Fitting a nanobody to Cx9C motif-containing protein 4

The chemical problem at this site is a mixed surface. Leucines, isoleucines and tyrosines lie among glutamines, charged side chains and loop backbone, so a binder has to cover nonpolar patches while giving partners to any polar groups it takes out of water. The target is mitochondrial Cx9C motif-containing protein 4 from Yarrowia lipolytica, and the binder is a 119-residue nanobody. All structures and binding outcomes here are computed, not measured.

Target sequence: MAEEEIDYNSQPCHAYACRIQDCLQRSGYNESKCTKLIDELYECCAKFYMSKGEDARSTSCPKPNLLKLKIQQRESKDVDAVLLEFAKK

Starting nanobody: EVQLVESGGGVVQPGGSLRLSCAASGFLDDILFAYWYRQAAGIERELIASIFGDGSTYYVDSVKGRFTISRDNSENTMYLQMNSLRAEDTGLYYCATLRFTPSGLAQVWGQGTLVTVSS

The predicted pose of the binder on its target:
Amino acid sequence: MAEEEIDYNSQPCHAYACRIQDCLQRSGYNESKCTKLIDELYECCAKFYMSKGEDARSTSCPKPNLLKLKIQQRESKDVDAVLLEFAKK
Amino acid sequence: EVQLVESGGGVVQPGGSLRLSCAASGFLDDILFAYWYRQAAGIERELIASIFGDGSTYYVDSVKGRFTISRDNSENTMYLQMNSLRAEDTGLYYCATLRFTPSGLAQVWGQGTLVTVSS
């Protein structure tokens, strides 16, 4: 499950979802202790949409509009300028 | 406005089987994964099974091979098939989902259904 295996026809970013589940289970579902892993998922999902287009879907990723909101809510110094450009569109 | 309702709990003999259901009301968008927990009296809740959006599953060792989590796409319902039940499986069984929201990841829990395994 934790093995990073990417099949271009499979569910992108699934490995990041698994890491979040492991972290939440260890922390009694205290999201604040898993923020870095959740941010890593958001970054993976943004790259997925930038690569495949916003009509693509992954079950491990929020829909594009929600993802853009989450990226915008982060402080600008913590977010790559390319990802901020994606979120503005 | 999403609610989860568990059903299917009851009293069963050791070695017996039960099938728990978890029905969702309302729209379930942006679900990252769904899961079953159980809680015995005086003990913390224990995650026992998860199902991800892609259908992949996870089980803790104590239920692996005996319990099966599944989902009915047409009924917006998740199930836990419990076989070869033991006294230590007695407890309150909760279903839950984790979904993306504008404020972060949000959990929705059901009220629980009681499973009692006793001779």

Numbering is sequential along each chain and follows no antibody scheme. Target residues are marked as such, and all others belong to the binder. Each round makes one or two swaps in the template, meaning the best design so far.

1. Let's talk about G53Q and D54L in CDR2. G53 only grazes target T59, while D54 rests against target Q11, hydrogen-bonds to target H14 and uses its backbone to bond to target T59. The pair is predicted to hurt binding, so the starting design remains the template. Both new side chains lie against target T59, but the hydrogen bonds from position 54 disappear, as does a salt bridge between D29 and target K63. Leucine's lack of a polar group is a plausible cause, though the two swaps cannot be separated.

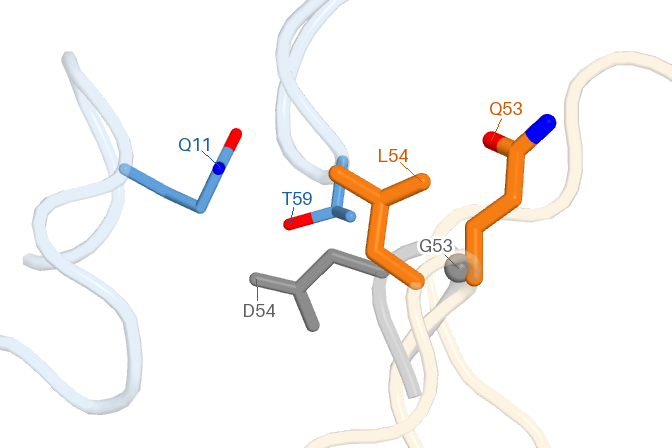
G53Q and D54L near target Q11 and T59, with the old binder laid onto the new pose, old side chains in gray, new ones in orange and target residues in blue. Here and below, any dashes link polar atoms that lie close in one sampled model; the text follows the consensus of the predictions, so the two can differ.

2. S103Q lengthens a CDR3 residue that just brushes target K70. With this swap, the binder is expected to bind slightly more strongly, and Q103 joins the template. The glutamine still only brushes that lysine. Elsewhere, L32 gains contact with target L41 and P102 loses a backbone hydrogen bond to target Q73. These contacts do not clearly explain the small gain.

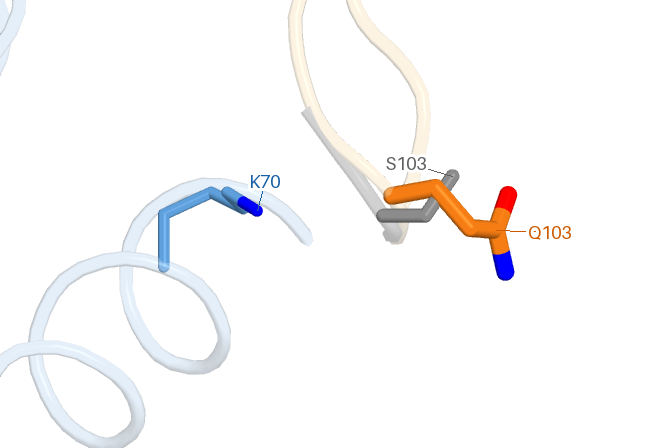
S103Q beside target K70.

3. Q107R puts a positive charge in CDR3, where the glutamine lies against target Y29. The modelled interaction gains strength over the template, and R107 is carried forward. Arginine meets the same tyrosine, and its flat guanidinium group generally suits an aromatic ring. Meanwhile, Y35 takes over from S50 in hydrogen-bonding to target Q21, and F33 reaches target A17. The benefit may therefore come from how this particular template settles as much as from the arginine's own contact.

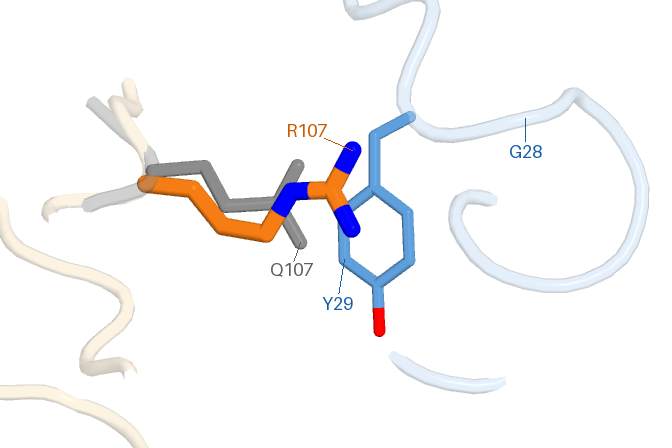
Q107R with target G28 and Y29.

4. D30Q in CDR1 comes with the reversal R107Q. D30 touches target P62 and L66 and hydrogen-bonds to the backbone of target K63, while R107 leans on target Y29. From what the model says, the pair likely has little effect on binding, and the template stays. Q30 keeps the backbone bond and Q107 keeps the tyrosine contact. The D29 salt bridge and the Y35 hydrogen bond are lost, perhaps offset by L32 settling against target I20 and L41.

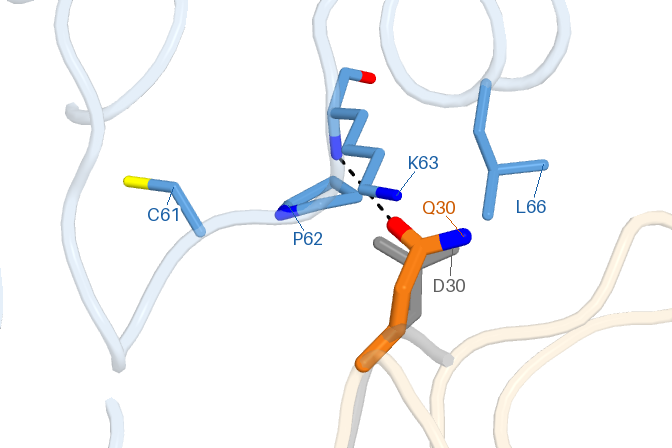
D30Q near target C61, P62, K63 and L66.

5. D54N and Y58R together make CDR2 more positive. D54 touches target Q11 and hydrogen-bonds to target H14, whereas Y58 has no consistent partner in this template. The swaps leave the predicted hold slightly tighter, and both are kept. N54 hydrogen-bonds to target Q11 and H14, and through its backbone to target T59. R58 forms a salt bridge with target D22. Either an amide that can both donate and accept hydrogen bonds or the new charge pair could account for the gain.

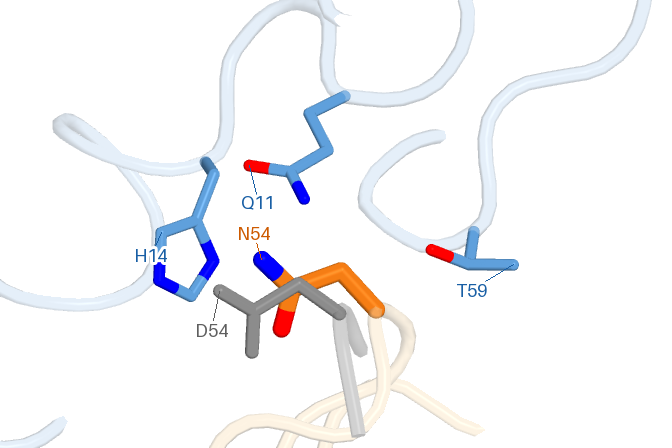
D54N among target Q11, H14 and T59.

6. Let's talk about F33Q in CDR1 and T101W in CDR3. F33 covers target A17, I20 and Q21 on a helix, while T101 skims target L66 and K70. Predicted binding hardly changes, and neither swap is kept. Q33 hydrogen-bonds to target Q21, and neighbouring L32 picks up target A17, I20 and L41, which may make up for the missing ring. The tryptophan, for all its size, makes no more contact than the threonine.

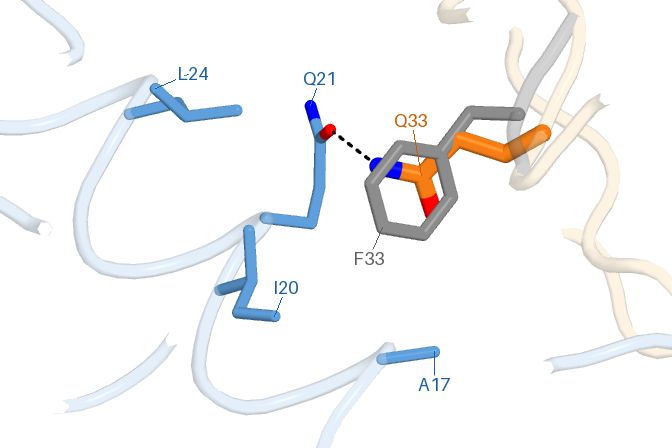
F33Q facing target A17, I20, Q21 and L24.

7. L105R replaces a CDR3 leucine that sits against target E31 and I38 and makes a backbone hydrogen bond to that glutamate. Edited this way, the binder is predicted to bind far less strongly, so L105 stays. The arginine touches both residues and even forms a salt bridge with target E31, but the D29 salt bridge, the Y35 hydrogen bond and the contact of F33 with target A17 all go. A likely reading is that one new charge pair cannot repay the cost of pulling a charged group out of water into partly nonpolar surroundings.

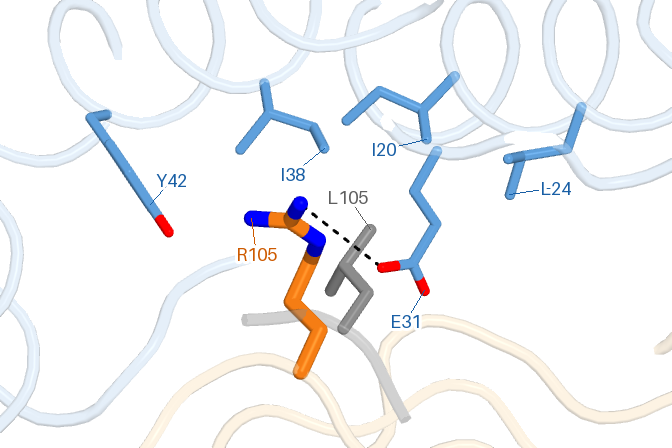
L105R with target I20, L24, E31, I38 and Y42.

8. F100M changes a CDR3 ring nestled among target L41, Y42, S60, C61 and P62. The computed interaction keeps about the strength of the template, which retains F100. Methionine holds on to target Y42 and P62 and trades the other contacts for target L66 and K70. A flexible nonpolar chain can apparently find comparable packing here.

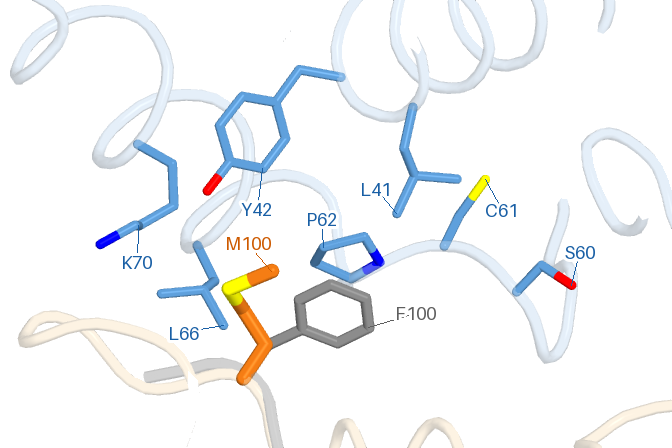
F100M among target L41, Y42, S60, C61, P62, L66 and K70.

9. A34S in CDR1 is paired with F52A in CDR2. A34 has no lasting contact with the target, while F52 lies across target H14, C18 and Q21. According to the model, the pair likely enhances binding, and both swaps enter the template. S34 still has no partner and A52 scarcely reaches target H14, but L32 now meets target A17 and L98 meets target L24. Removing the bulky ring may let other residues seat better, or the serine may adjust CDR1. Neither swap is tested alone.

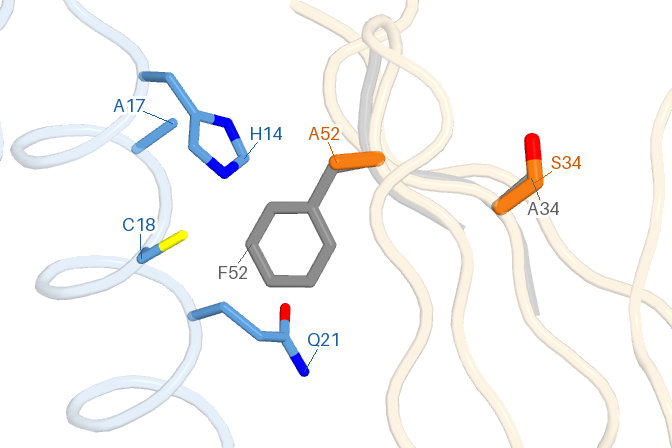
A34S and F52A, shown with target H14, A17, C18 and Q21.

10. G104Y and L105W put two aromatic side chains next to each other in CDR3. G104 lightly touches target E31 and K70, and L105 contacts target I38 while its backbone bonds to target E31. The swaps leave the modelled hold looser and are dropped. Y104 adds little contact, but W105 keeps the backbone bond, spreads over target I20, L24, E31, I38, L41 and Y42, and hydrogen-bonds to that tyrosine. Against this, L98 loses target L24 and N54 loses its bonds to target Q11 and H14. The added bulk may displace other parts of the binder, or the loop may need its flexible glycine.

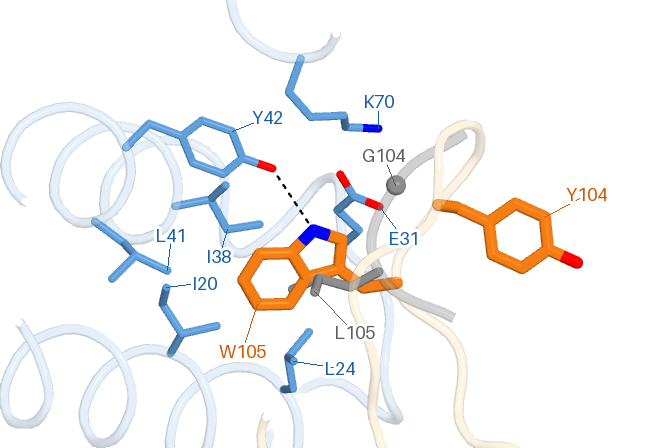
G104Y and L105W with target I20, L24, E31, I38, L41, Y42 and K70.

11. Let's talk about F33L and F100Y. F33 rests on target A17 and Q21, and F100 sits between target L41 and Y42 and the target loop from S60 to P62. The pair is predicted to hurt binding badly, so both phenylalanines stay. L33 keeps only target Q21, and L32 loses target A17 and S60. Y100 retains much of its packing and hydrogen-bonds to the backbone of target S60. Unlike in round 6, L32 does not cover for the missing ring, which may matter, though the added hydroxyl could also be shifting the fit.

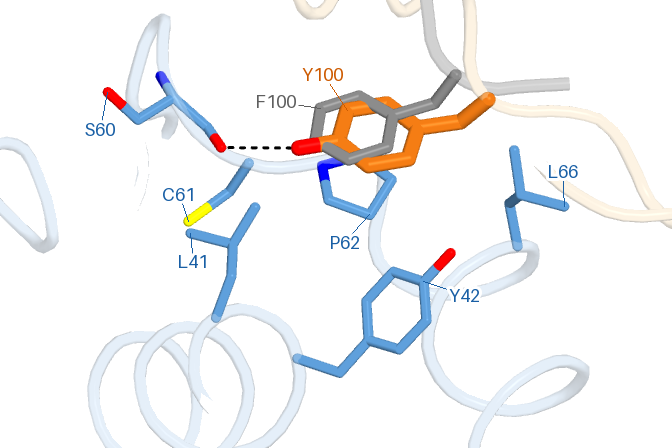
F100Y among target L41, Y42, S60, C61, P62 and L66.

12. R107Q now comes alone, at the position lying against target Y29. With this edit, the binder is expected to bind about as strongly, and the template keeps R107. Glutamine preserves the tyrosine contact, and only the packing of D29 against target K63 is lost. The advantage of arginine in round 3 thus seems to depend on the surrounding sequence.

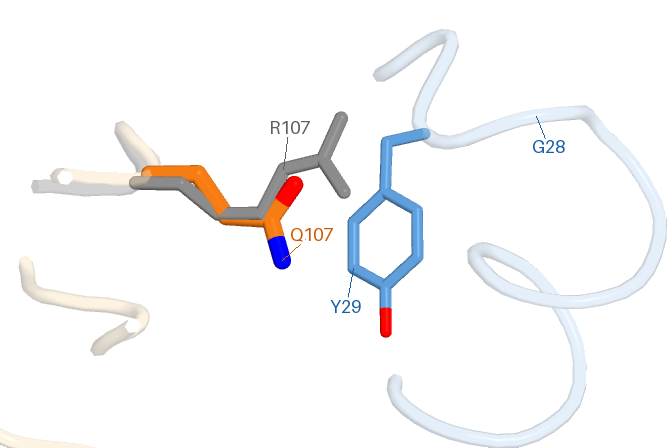
R107Q beside target G28 and Y29.

13. N54D restores the starting aspartate where asparagine hydrogen-bonds to target Q11, H14 and T59. The predicted interaction roughly matches that of the template, so N54 stays. Aspartate keeps the bonds to target H14 and T59 and still touches target Q11. Either small polar residue appears to serve, which hints that Y58R contributes to the slight gain in round 5, although the template has changed since then.

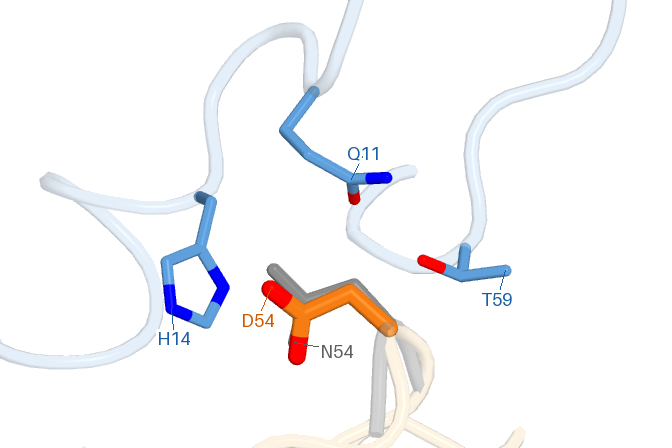
N54D with target Q11, H14 and T59.

14. Y35R in CDR1 is combined with R107Q. Y35 hydrogen-bonds to target Q21 and lies against it and target Y29, which R107 also touches. From what the model says, the pair likely diminishes binding, and it is set aside. R35 reaches both residues but moves its hydrogen bond to target Y29, Q107 keeps its contact, and N54 loses its bonds to target Q11 and H14. Since R107Q alone is neutral on this template, Y35R is the likelier cause, perhaps because a flexible, charged chain positions the binder differently from a rigid ring.

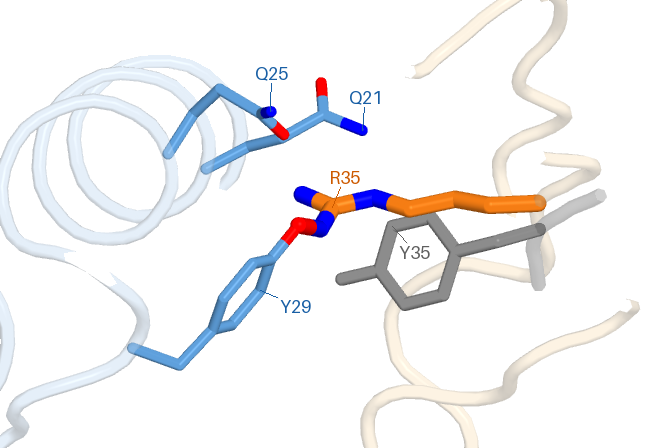
Y35R near target Q21, Q25 and Y29.

15. P102D replaces a CDR3 proline whose ring touches target L66 and L69 and whose backbone hydrogen-bonds to target K70 and Q73. The swap leaves the predicted hold about as it was, and P102 remains. Aspartate gives up the leucine contacts but keeps both backbone bonds, suggesting that main-chain placement counts for more here than the side chain.

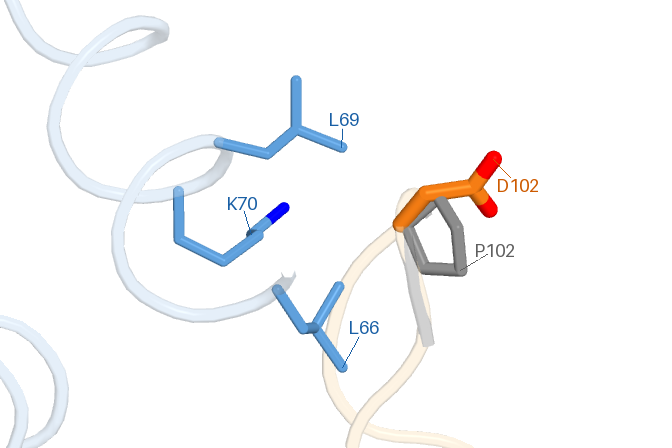
P102D alongside target L66, L69 and K70.

16. Let's talk about D30Q on its own. D30 hydrogen-bonds to the backbone of target K63 and touches target L66. The swap makes no real difference to predicted binding and is not kept. Glutamine preserves the hydrogen bond and lies against the lysine, while a few contacts come and go elsewhere. As in round 4, the bond appears not to require a negative charge.

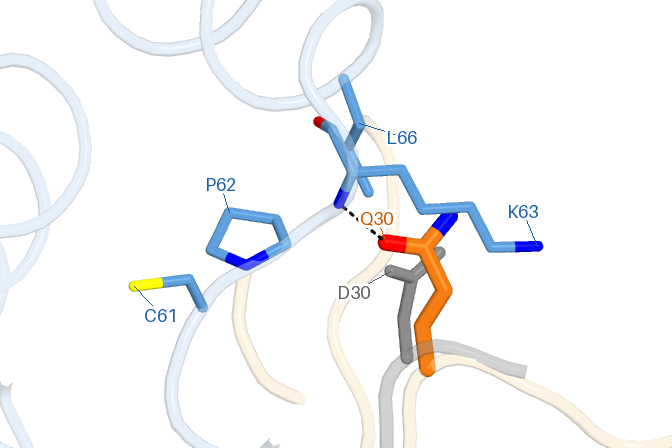
D30Q with target C61, P62, K63 and L66.

17. T101I removes a hydroxyl from a residue at the fringe of target L66 and K70. The edited binder is predicted to bind about as strongly as before, so T101 stays. Isoleucine remains just as peripheral, with some reshuffling of contacts elsewhere. Together with the tryptophan in round 6, this suggests that the side chain here contributes little.

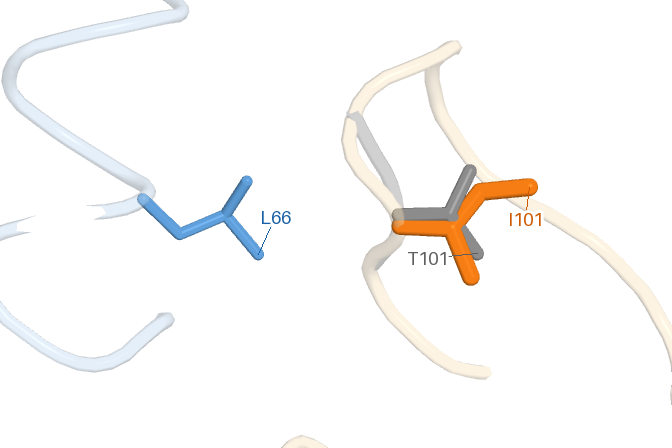
T101I near target L66.

18. D30G comes with R107Q. D30 bonds to the backbone of target K63 and contacts target L66, and R107 rests on target Y29. The computed interaction loses strength against the template, which is unchanged. Q107 keeps its contact, but G30 has no stable partner, and P102 loses target L69 and Q73. Because R107Q and D30Q are each tolerated alone, the likely cost is the missing hydrogen bond at position 30, possibly along with a floppier CDR1.

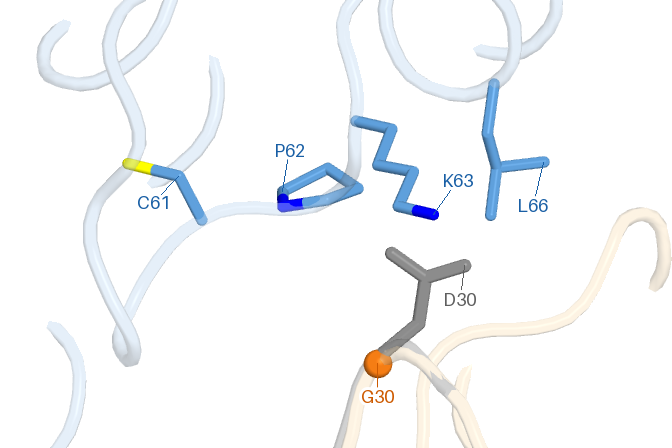
D30G beside target C61, P62, K63 and L66.

19. F100H puts a smaller, polar ring where phenylalanine contacts target L41, Y42, S60, C61 and P62. By the model's account, it likely has little effect on binding, and F100 is retained. Histidine keeps the packing against target P62 and hydrogen-bonds to the backbone of target S60, which may compensate for the reduced nonpolar contact. Tyrosine makes a bond to the same backbone in round 11, so that bond alone does not decide the outcome.

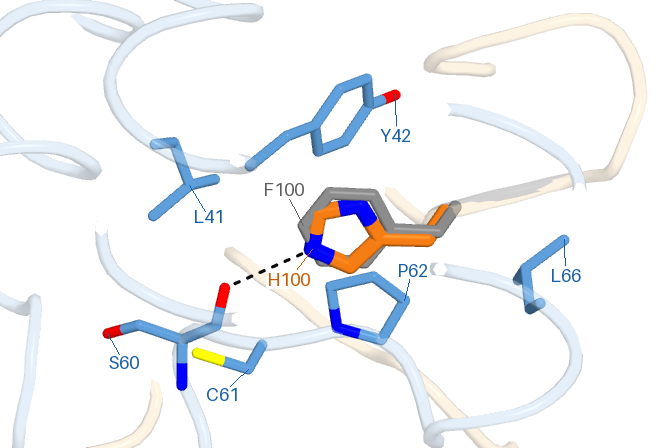
F100H among target L41, Y42, S60, C61, P62 and L66.

The best design overall is the template from round 9, carrying A34S, F52A, D54N, Y58R, S103Q and Q107R. It is predicted to bind far better than the starting nanobody, with moderate confidence in the modelled interface.

Final nanobody: EVQLVESGGGVVQPGGSLRLSCAASGFLDDILFSYWYRQAAGIERELIASIAGNGSTRYVDSVKGRFTISRDNSENTMYLQMNSLRAEDTGLYYCATLRFTPQGLARVWGQGTLVTVSS

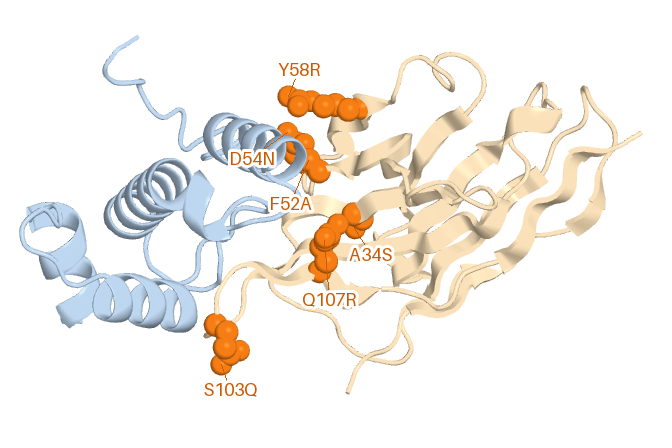
The whole final complex, with the target in pale blue, the binder in pale orange and side chains that differ from the start as orange spheres.

So what does this target want? For packing, the predictions favor nonpolar side chains against its helices: L32 and F33 at target A17, L98 at target L24, and L105 at target I38. F100 spans target L41, Y42 and the loop from S60 to P62, although methionine or histidine does about as well. A small residue at 52 is favored in combination with serine at 34.

For the polar contacts, they favor aspartate or glutamine at 30 for the backbone of target K63, tyrosine at 35 for target Q21 and Y29, and asparagine or aspartate at 54 for target H14. D29 and R58 supply charge partners for target K63 and D22, though neither is tested alone. The backbone at 102 and 105 bonds to target K70, Q73 and E31, and either arginine or glutamine at 107 can cover target Y29 in the final design. The side chains at 101 and 102 look forgiving.

The predictions argue most clearly against arginine at 105, and probably against arginine at 35 and glycine at 30. They also disfavor F33L with F100Y by a wide margin, as well as G53Q with D54L and G104Y with L105W. Several of these variants gain an attractive local contact while losing others farther away, so the swaps to prefer are those that keep the whole modelled interface seated.